# Fitting a minibinder to a Holliday junction resolvase-related domain

How can a small helical protein hold a surface that mixes oily side chains with charged and polar ones? Nonpolar groups need close-fitting cover, while any polar group that gets buried needs a partner to replace the water it loses. The site here belongs to a Holliday junction resolvase-related domain-containing protein, and the binder has 75 residues. All the structures and outcomes below are computed predictions, judged at the interface, and none is a measurement.

Target sequence: MRFALWLKRYEKEVREEAVKKSRAVLGGKFAEQMAAYLPGFDYDPTEARFIGSPIDFVVFDGLAKGDLKKIVFVEVKTGSSSLSARENAVKNAVKNKRVEWKEMRIGEI

Starting binder: YDEQFKETESFLKSEIKKYENSSPAAVQLAEFLLENLQEAKATLDKDDDPELNKATMSDIISLFFELYASFLARQ

Computed backbone of the complex, before any changes:
Amino acid sequence: MRFALWLKRYEKEVREEAVKKSRAVLGGKFAEQMAAYLPGFDYDPTEARFIGSPIDFVVFDGLAKGDLKKIVFVEVKTGSSSLSARENAVKNAVKNKRVEWKEMRIGEI
Amino acid sequence: YDEQFKETESFLKSEIKKYENSSPAAVQLAEFLLENLQEAKATLDKDDDPELNKATMSDIISLFFELYASFLARQ
């Protein structure tokens, strides 16, 4: 209600100039990162890491309690927006279990 | 708008201290809001439009309070 309502109300209010300035000053990254603190984000925000592209968040569900249960990729959608081709590619890789662990070591000191 | 900024900055700092041992999520949100408030202030300070800057800061502060209070209510 609050963040989504705030966006909706300020788009319709007379003080459009101040609202446009507020959005410009905060930037798009603010809105995307705030999603972890909104109703509907079903995970602990302290376990979430904002990526932004190609996917909004990765969540390490349970890691803060020392018991990692799963790793979740979260894409935040507003209104009727659909997944992009890049987002669908990530979704499909995850859905088909095409995820790997790799260790890269950078030379000795 | 310096007064509104200073009051809000002080509030967020006190919330961080208040929850530092009880709610890591509240601290994380308050720290995020504080950082963005400070960056917004610095950006607005570069503009030479005092009336718009005042209205803009007021908008940002109202939004931040609403977001923070809503999150705490769900904790």
């Amino acid at each position: 209600m609050r963040f989504a309502l705030w966006l909706k109300r300020y788009e319709k209010e007379v003080r459009e100039e101040a609202v446009k300035k507020s959005r410009a000053v905060l930037g798009g990254k603010f809105a995307e990162q705030m999603a972890a603190y909104l109703p509907g984000f079903d995970y602990d925000p302290t376990e979430a890491r904002f990526i932004g592209s190609p996917i909004d968040f990765v969540v390490f569900d349970g890691l803060a309690k020392g018991d990692l249960k799963k790793i979740v990729f979260v894409e935040v959608k507003t209104g009727s927006s659909s997944l992009s081709a890049r987002e669908n590619a990530v979704k499909n890789a995850v859905k088909n279990k095409r995820v790997e662990w790799k260790e890269m070591r950078i030379g000795e000191i | 708008y310096d007064e509104q900024f200073k009051e809000t900055e002080s509030f967020l700092k006190s919330e961080i201290k208040k929850y530092e041992n009880s709610s890591p999520a509240a601290v994380q949100l308050a720290e995020f809001l504080l950082e963005n408030l400070q960056e917004a202030k610095a950006t607005l300070d570069k503009d030479d439009d005092p009336e718009l800057n005042k209205a803009t800061m007021s908008d940002i502060i109202s939004l931040f309070f609403e977001l923070y209070a809503s999150f705490l209510a769900r904790q």

The binder faces the target mainly with its second and third helices. Each candidate edits the running best, initially the starting binder, and is compared with it. Edits always refer to the binder.

## Candidate 1

The edit p.Thr56Trp is predicted to impair recognition of the target. True?

True, predicted recognition is impaired. Thr56, in the binder's third helix, rests against target Lys21 and Ser22. Tryptophan keeps only Lys21, and binder Leu44 and Leu52 lose their contacts too. The large ring probably crowds a closely fitted spot, and threonine stays.

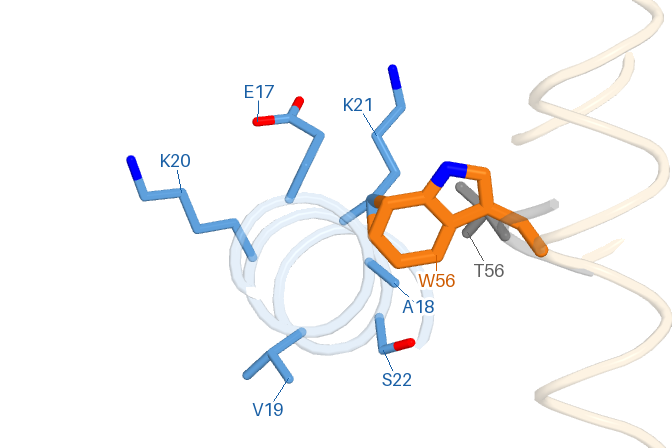
The p.Thr56Trp edit near target Ala18, Lys21 and Ser22, with the old side chain gray, the new one orange and target residues blue, as in all close-ups. Throughout, dashed lines are the polar contacts of just the one model drawn; the text counts only contacts that most of the models share.

## Candidate 2

How is p.Phe32Glu expected to fare against the running best?

It fares far worse. From the second helix, binder Phe32 lies against target Phe30, Gln33 and Met34. Glutamate gives up all three to touch and hydrogen-bond with target Tyr37. That bond seems poor payment for replacing a ring with a charge beside nonpolar residues.

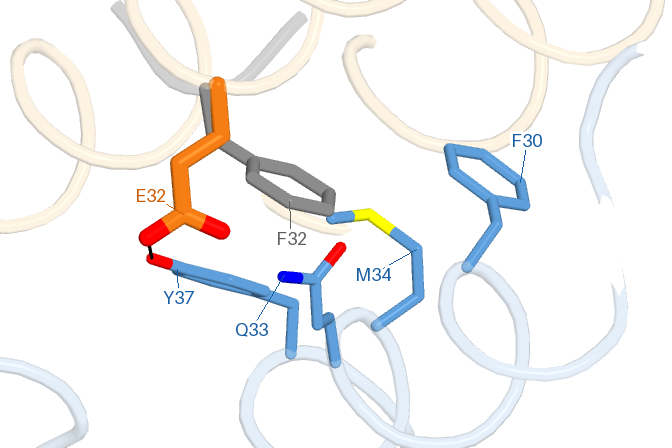
The p.Phe32Glu edit with target Phe30, Gln33, Met34 and Tyr37.

## Candidate 3

Does p.Leu63Met raise predicted binding?

It doesn't; predicted binding is about flat. Both side chains reach target Phe30 from the third helix, though binder Leu67 loses touch with that ring in the variant. One flexible nonpolar group apparently substitutes for another, and with no gain, leucine stays.

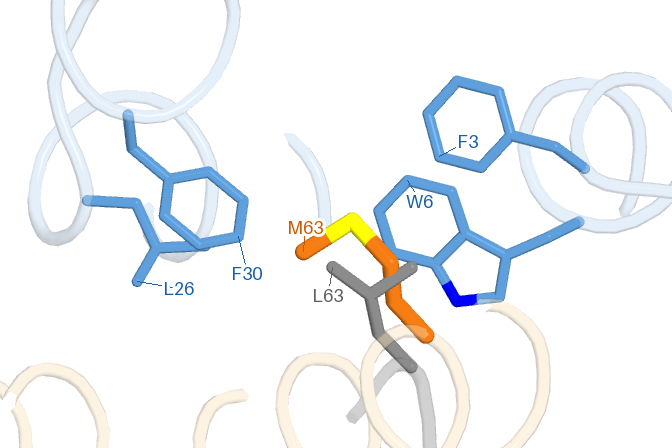
The p.Leu63Met edit near target Leu26 and Phe30.

## Candidate 4

Is p.Leu44Tyr a gain-of-affinity edit in the model?

No, it reduces modelled affinity. Binder Leu44, late in the second helix, touches target Lys21, and tyrosine adds Val25. Farther away, binder Leu67 loses target Phe30 and binder Arg74 loses target Leu38. The ring may disturb the wider fit, though these contacts alone don't establish the cause.

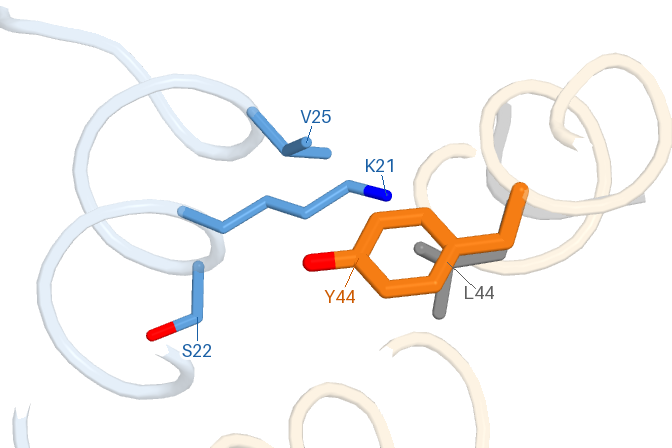
The p.Leu44Tyr edit with target Lys21, Ser22 and Val25.

## Candidate 5

Would p.Ser62Ile be expected to hurt the binder's grip?

No, predicted binding holds about steady. Neither side chain at this third-helix position makes a lasting target contact, so the added hydrocarbon has little to cover. The two distant contacts lost in candidate 4 vanish here too, so they are unlikely to explain that result by themselves. Serine stays.

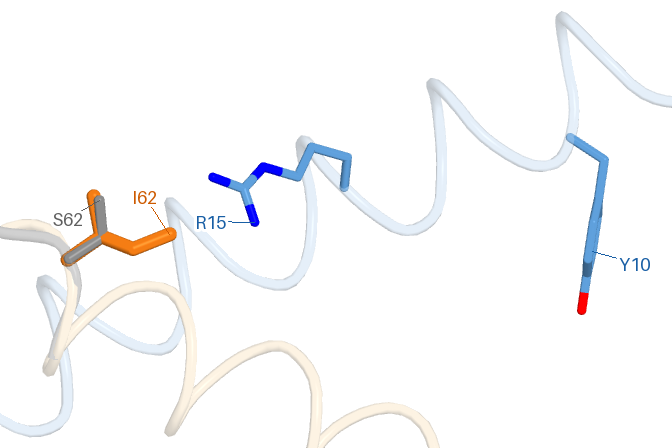
The p.Ser62Ile edit with target Tyr10 and Arg15.

## Candidate 6

After p.Ile60Phe + p.Leu63Val + p.Phe71Leu + p.Arg74Ser, how well is the binder predicted to bind?

Probably far less well, and no reliable pose emerges. All four edits alter third-helix contacts. Binder Ile60 normally meets target Ser22 and Leu26, Leu63 meets target Phe30, and Phe71 meets target Tyr37 and Pro45. Binder Arg74 hydrogen-bonds to the target's Tyr37 backbone. Enlarging one side chain while shrinking three may spoil the fit, but the blame cannot be divided.

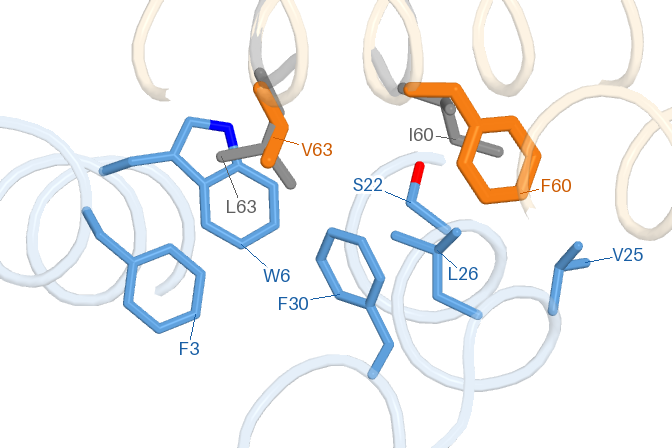
The p.Ile60Phe and p.Leu63Val edits, laid onto the earlier design's pose, near target Ser22, Leu26 and Phe30.

## Candidate 7

The edit p.Asn36Gln would impair predicted recognition. True?

Not true; predicted recognition stays about steady. Both amides lean on target Phe30 from the second helix. The extra methylene seems to fit without adding anything useful, so asparagine remains.

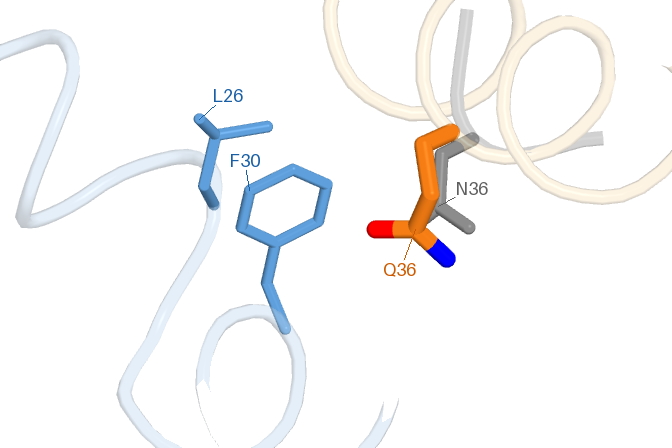
The p.Asn36Gln edit with target Leu26 and Phe30.

## Candidate 8

How does p.Phe32Ile compare in the prediction?

It fares worse. Isoleucine keeps target Gln33 and reaches Tyr37, but leaves Phe30 and Met34. Binder Gln28 also loses its hydrogen bond to the target's Pro45 backbone. New polar links, from binder Glu35 to target Lys29 and binder Asn36 to target Gln33, do not compensate. Being nonpolar is apparently not enough at position 32.

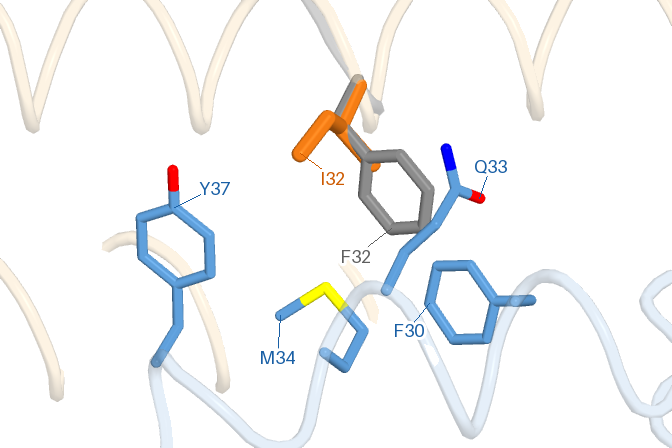
The p.Phe32Ile edit with target Phe30, Gln33, Met34 and Tyr37.

## Candidate 9

Say whether p.Ala25Val + p.Ile60Val + p.Phe64Leu + p.Ser70Ala raises predicted binding.

It doesn't; it lowers it sharply, leaving no trustworthy pose. In the running best, Ala25 touches target Pro45 and Ser70 has no steady partner. Binder Ile60 and Phe64 both cover target Leu26, with Phe64 also meeting target Phe30. Trimming that pair could leave a gap, although the combination doesn't isolate it.

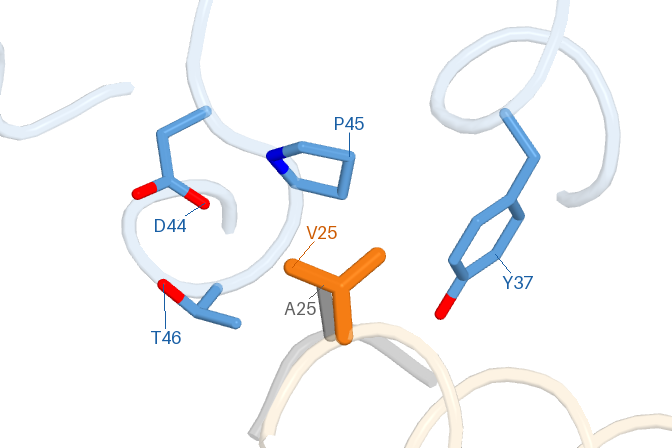
The p.Ala25Val edit near target Tyr37, Pro45 and Thr46.

## Candidate 10

Does p.Phe71Thr bring a gain in computed affinity?

No, computed affinity falls steeply, and the binder cannot be placed with confidence. Binder Phe71, late in the third helix, lies against target Tyr37 and Pro45. Aromatic rings pack well on both kinds of residue, and a short, polar threonine probably cannot span them. This single edit marks Phe71 as a likely anchor.

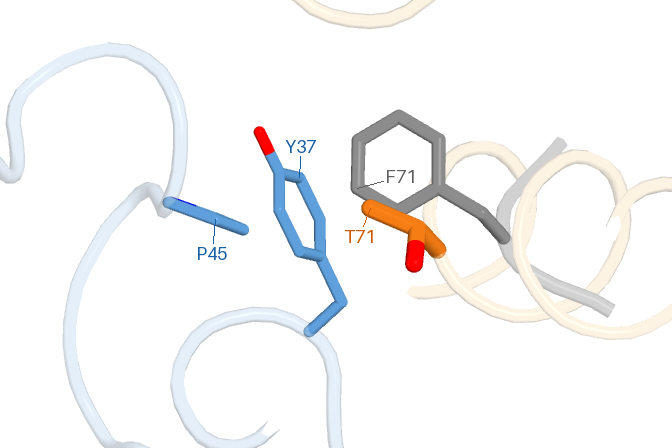
The p.Phe71Thr edit with target Tyr37 and Pro45.

## Candidate 11

Would p.Phe32Leu + p.Ala40Phe + p.Asp59Asn + p.Leu67Ile weaken the modelled grip?

Yes, it would greatly weaken modelled binding. Binder positions 32 and 67 both lose target Phe30, while Asn59 only grazes the target where aspartate sat against Val19 and Ser22. The binder gains firmer contact from Phe40 to target Val25 and a new one from Leu33 to target Met34. Uncovering Phe30 is a plausible cost, but no edit can be singled out.

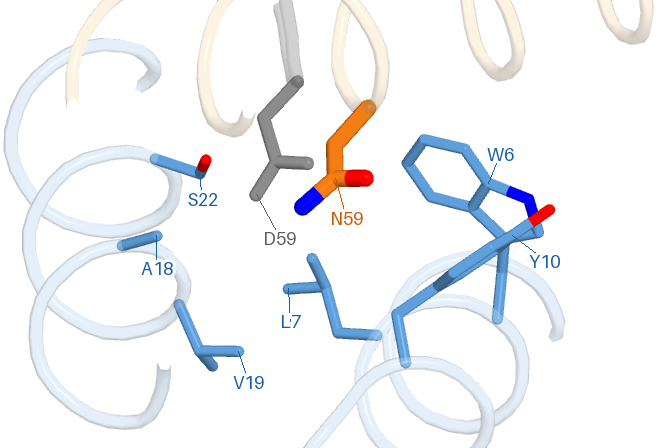
The p.Asp59Asn edit near target Trp6, Tyr10, Val19 and Ser22.

## Candidate 12

After p.Leu52Asn, how well should the binder bind?

Probably about as well as before. Binder Leu52, early in the third helix, touches target Glu17 and Ala18, whereas asparagine finds no steady partner. The pose shifts: binder Ile60 gains target Val25, while binder Leu29, Leu33 and Leu44 each lose a contact. These changes don't explain the even result, and leucine stays.

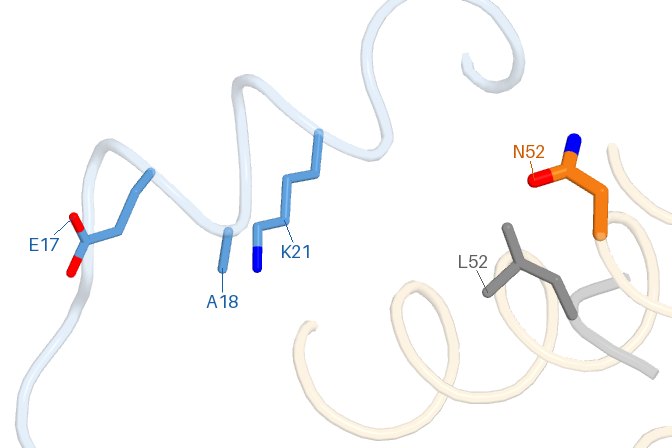
The p.Leu52Asn edit with target Glu17, Ala18 and Lys21.

## Candidate 13

The edit p.Leu67Tyr is expected to impair recognition. True?

Not true; predicted recognition improves. From the third helix, binder Leu67 touches target Phe30 and Met34. Tyrosine keeps both and extends to target Leu38, so its longer, flatter side chain probably covers more of this nonpolar patch. The variant becomes the running best.

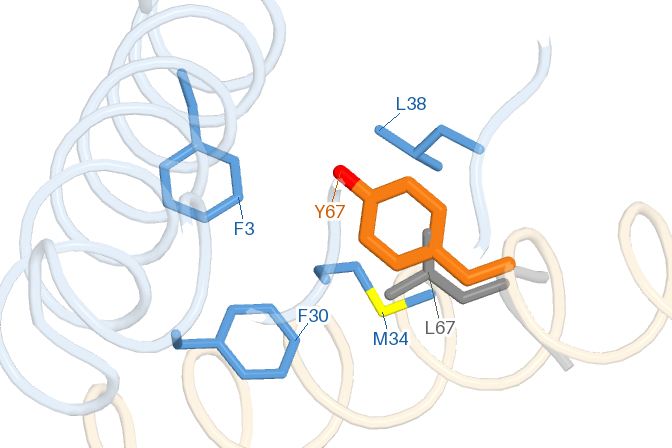
The p.Leu67Tyr edit near target Phe30, Met34 and Leu38.

## Candidate 14

How does p.Leu33Val + p.Glu51Met + p.Leu52Ile + p.Asp59Glu fare in the model?

It fares far worse. Binder Val33 falls short of target Phe30, which leucine reached. In the running best, Glu51 hydrogen-bonds to target Tyr10 and Asp59 to target Ser22, and both bonds disappear. Binder Ile52 trades target Ala18 and Lys21 for Val14. A new bond from binder Asn53 to target Lys21 does not rescue the set, whose individual costs remain unknown.

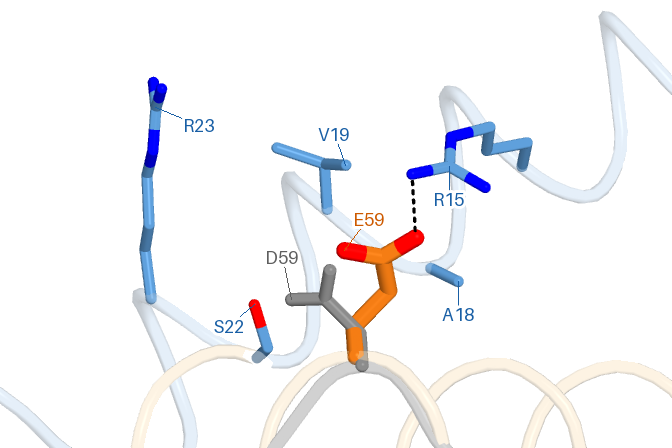
The p.Asp59Glu edit near target Ala18, Val19 and Ser22.

## Candidate 15

Say whether p.Phe32Met raises computed binding.

It doesn't; it lowers it. Methionine retains target Phe30, Gln33 and Met34 and adds Tyr37, so the contacts alone don't explain the decline. Taken with the glutamate and isoleucine results, it suggests that a rigid, flat ring fits here more snugly than a chain does.

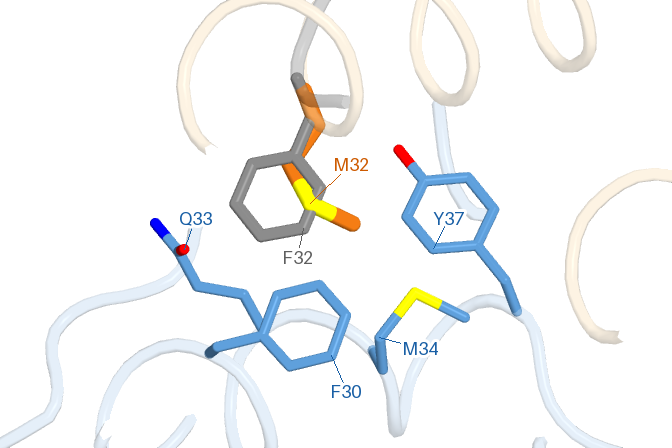
The p.Phe32Met edit with target Phe30, Gln33, Met34 and Tyr37.

## Candidate 16

Is p.Glu51Lys + p.Lys54Asp + p.Asp59Tyr + p.Leu63Glu a predicted gain in affinity?

Yes, predicted affinity improves. Along the third helix, Lys51 keeps the hydrogen bond to target Tyr10 and adds contact with target Val14. Binder Tyr59 lies on target Val19 and Ser22 without aspartate's hydrogen bond, perhaps giving the valine a better nonpolar partner. Position 54 has no steady contact either way. Binder Leu63 only brushes the target in the running best, which may be why glutamate is tolerated.

Elsewhere, binder Leu44 gains target Val25, while binder Leu52 loses target Lys21 and binder Ile60 loses target Leu26. The credit belongs to the set, and all four edits join Tyr67 in the running best.

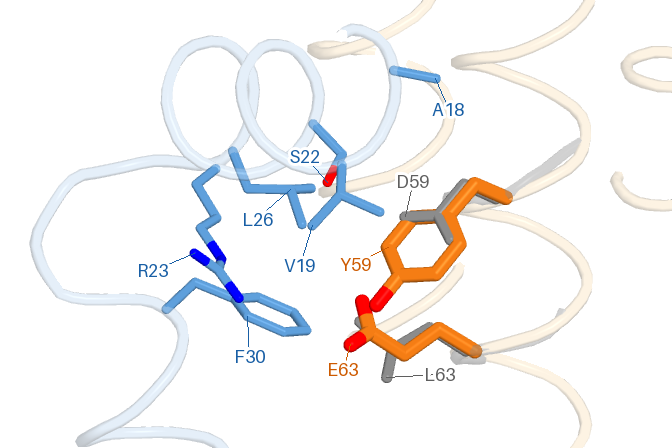
The p.Asp59Tyr and p.Leu63Glu edits near target Val19, Ser22, Leu26 and Phe30.

## Candidate 17

Would p.Lys51Glu hurt the binder's predicted grip?

No, predicted binding holds about steady. Restoring glutamate keeps contact with target Val14 but loses target Tyr10, hydrogen bond included. Neither that bond nor the positive charge seems essential, so the previous gain probably owes more to the other edits. Lysine stays.

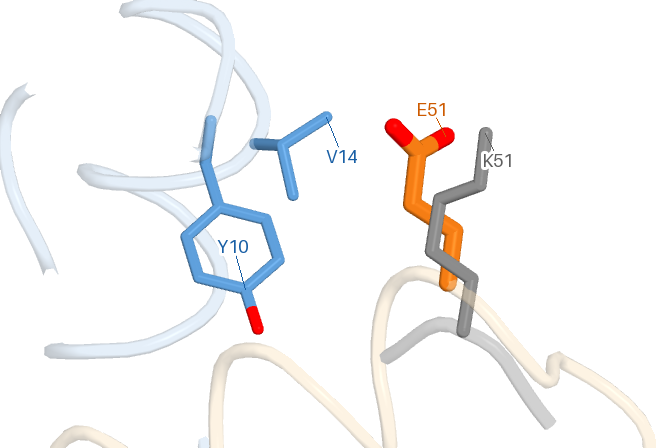
The p.Lys51Glu edit with target Tyr10 and Val14.

## Candidate 18

After p.Phe32Tyr + p.Leu33Val + p.Thr56Gln + p.Tyr59Ile, how well is the binder expected to bind?

Probably far less well, with no dependable pose. Two regions change together. Binder Phe32 and Leu33 normally cover target Phe30, while binder Thr56 and Tyr59 flank target Ser22. An added hydroxyl, a shorter branch, a longer amide and a lost ring could each matter, and this candidate cannot separate them.

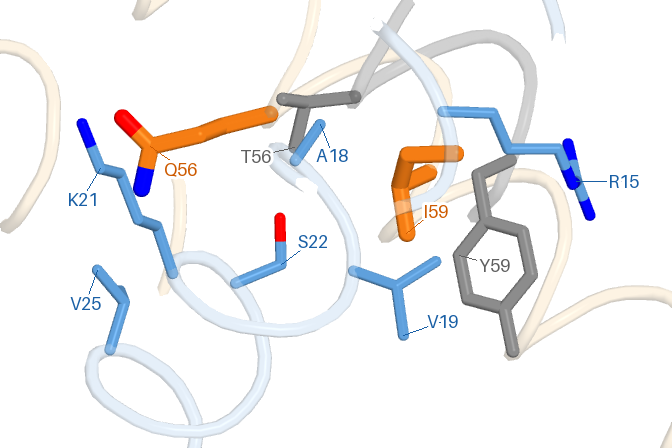
The p.Tyr59Ile and p.Thr56Gln edits near target Ala18, Val19, Lys21 and Ser22.

## Candidate 19

The edit p.Phe65Leu would impair modelled recognition. True?

Not true; modelled recognition stays about steady. Binder Phe65, in the third helix, has no lasting target contact, and leucine only skims target Met1. Hydrogen bonds appear from binder Asp54 to target Tyr10 and from the binder's Ala55 backbone to target Trp6, but bring no net gain. Phenylalanine stays.

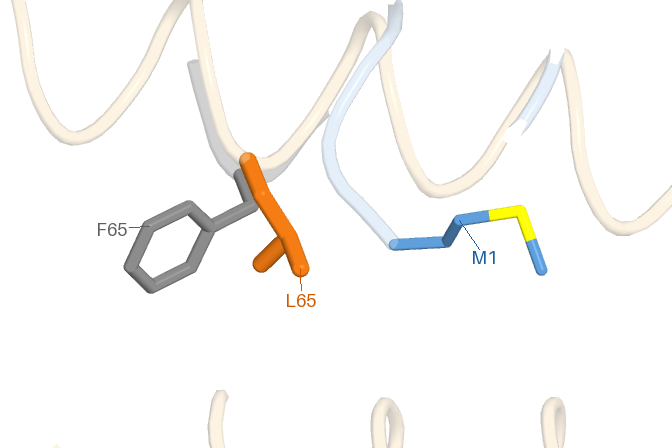
The p.Phe65Leu edit with target Met1.

## What this target wants

The best design overall is candidate 16, carrying p.Glu51Lys + p.Lys54Asp + p.Asp59Tyr + p.Leu63Glu + p.Leu67Tyr. It is predicted to bind better than the starting binder, and its interface is modelled with confidence.

Final binder: YDEQFKETESFLKSEIKKYENSSPAAVQLAEFLLENLQEAKATLDKDDDPKLNDATMSYIISEFFEYYASFLARQ

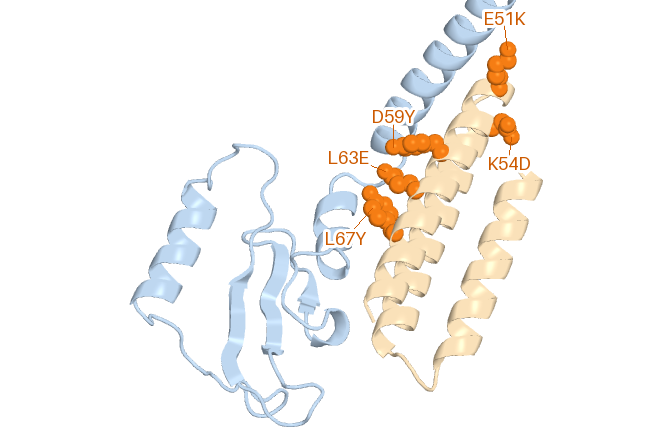
The whole final complex, with the target pale blue, the binder pale orange and side chains that differ from the start shown as orange spheres.

The predictions favor aromatic cover for the target's nonpolar stretch from Leu26 to Pro45. The clearest preferences in the binder are Phe32 against target Phe30 and Met34, Tyr67 extending to target Leu38, and Phe71 against target Tyr37 and Pro45. Binder Leu29, Leu33 and Phe64 complete that cover, though none is tested alone. Around it, binder Gln28 and Arg74 supply hydrogen bonds, and binder Asp47 forms a salt bridge with target Lys21.

Near target Lys21 and Ser22, the predictions favor compact Thr56 and Leu44 over the large rings tried, while Tyr59 is supported only as part of a set. Binder positions 36, 51, 52, 62, 63 and 65 appear more forgiving. The predictions argue against replacing Phe32 with a charged or nonaromatic side chain, shrinking Phe71 to a small polar one, or reshaping several closely packed positions at once.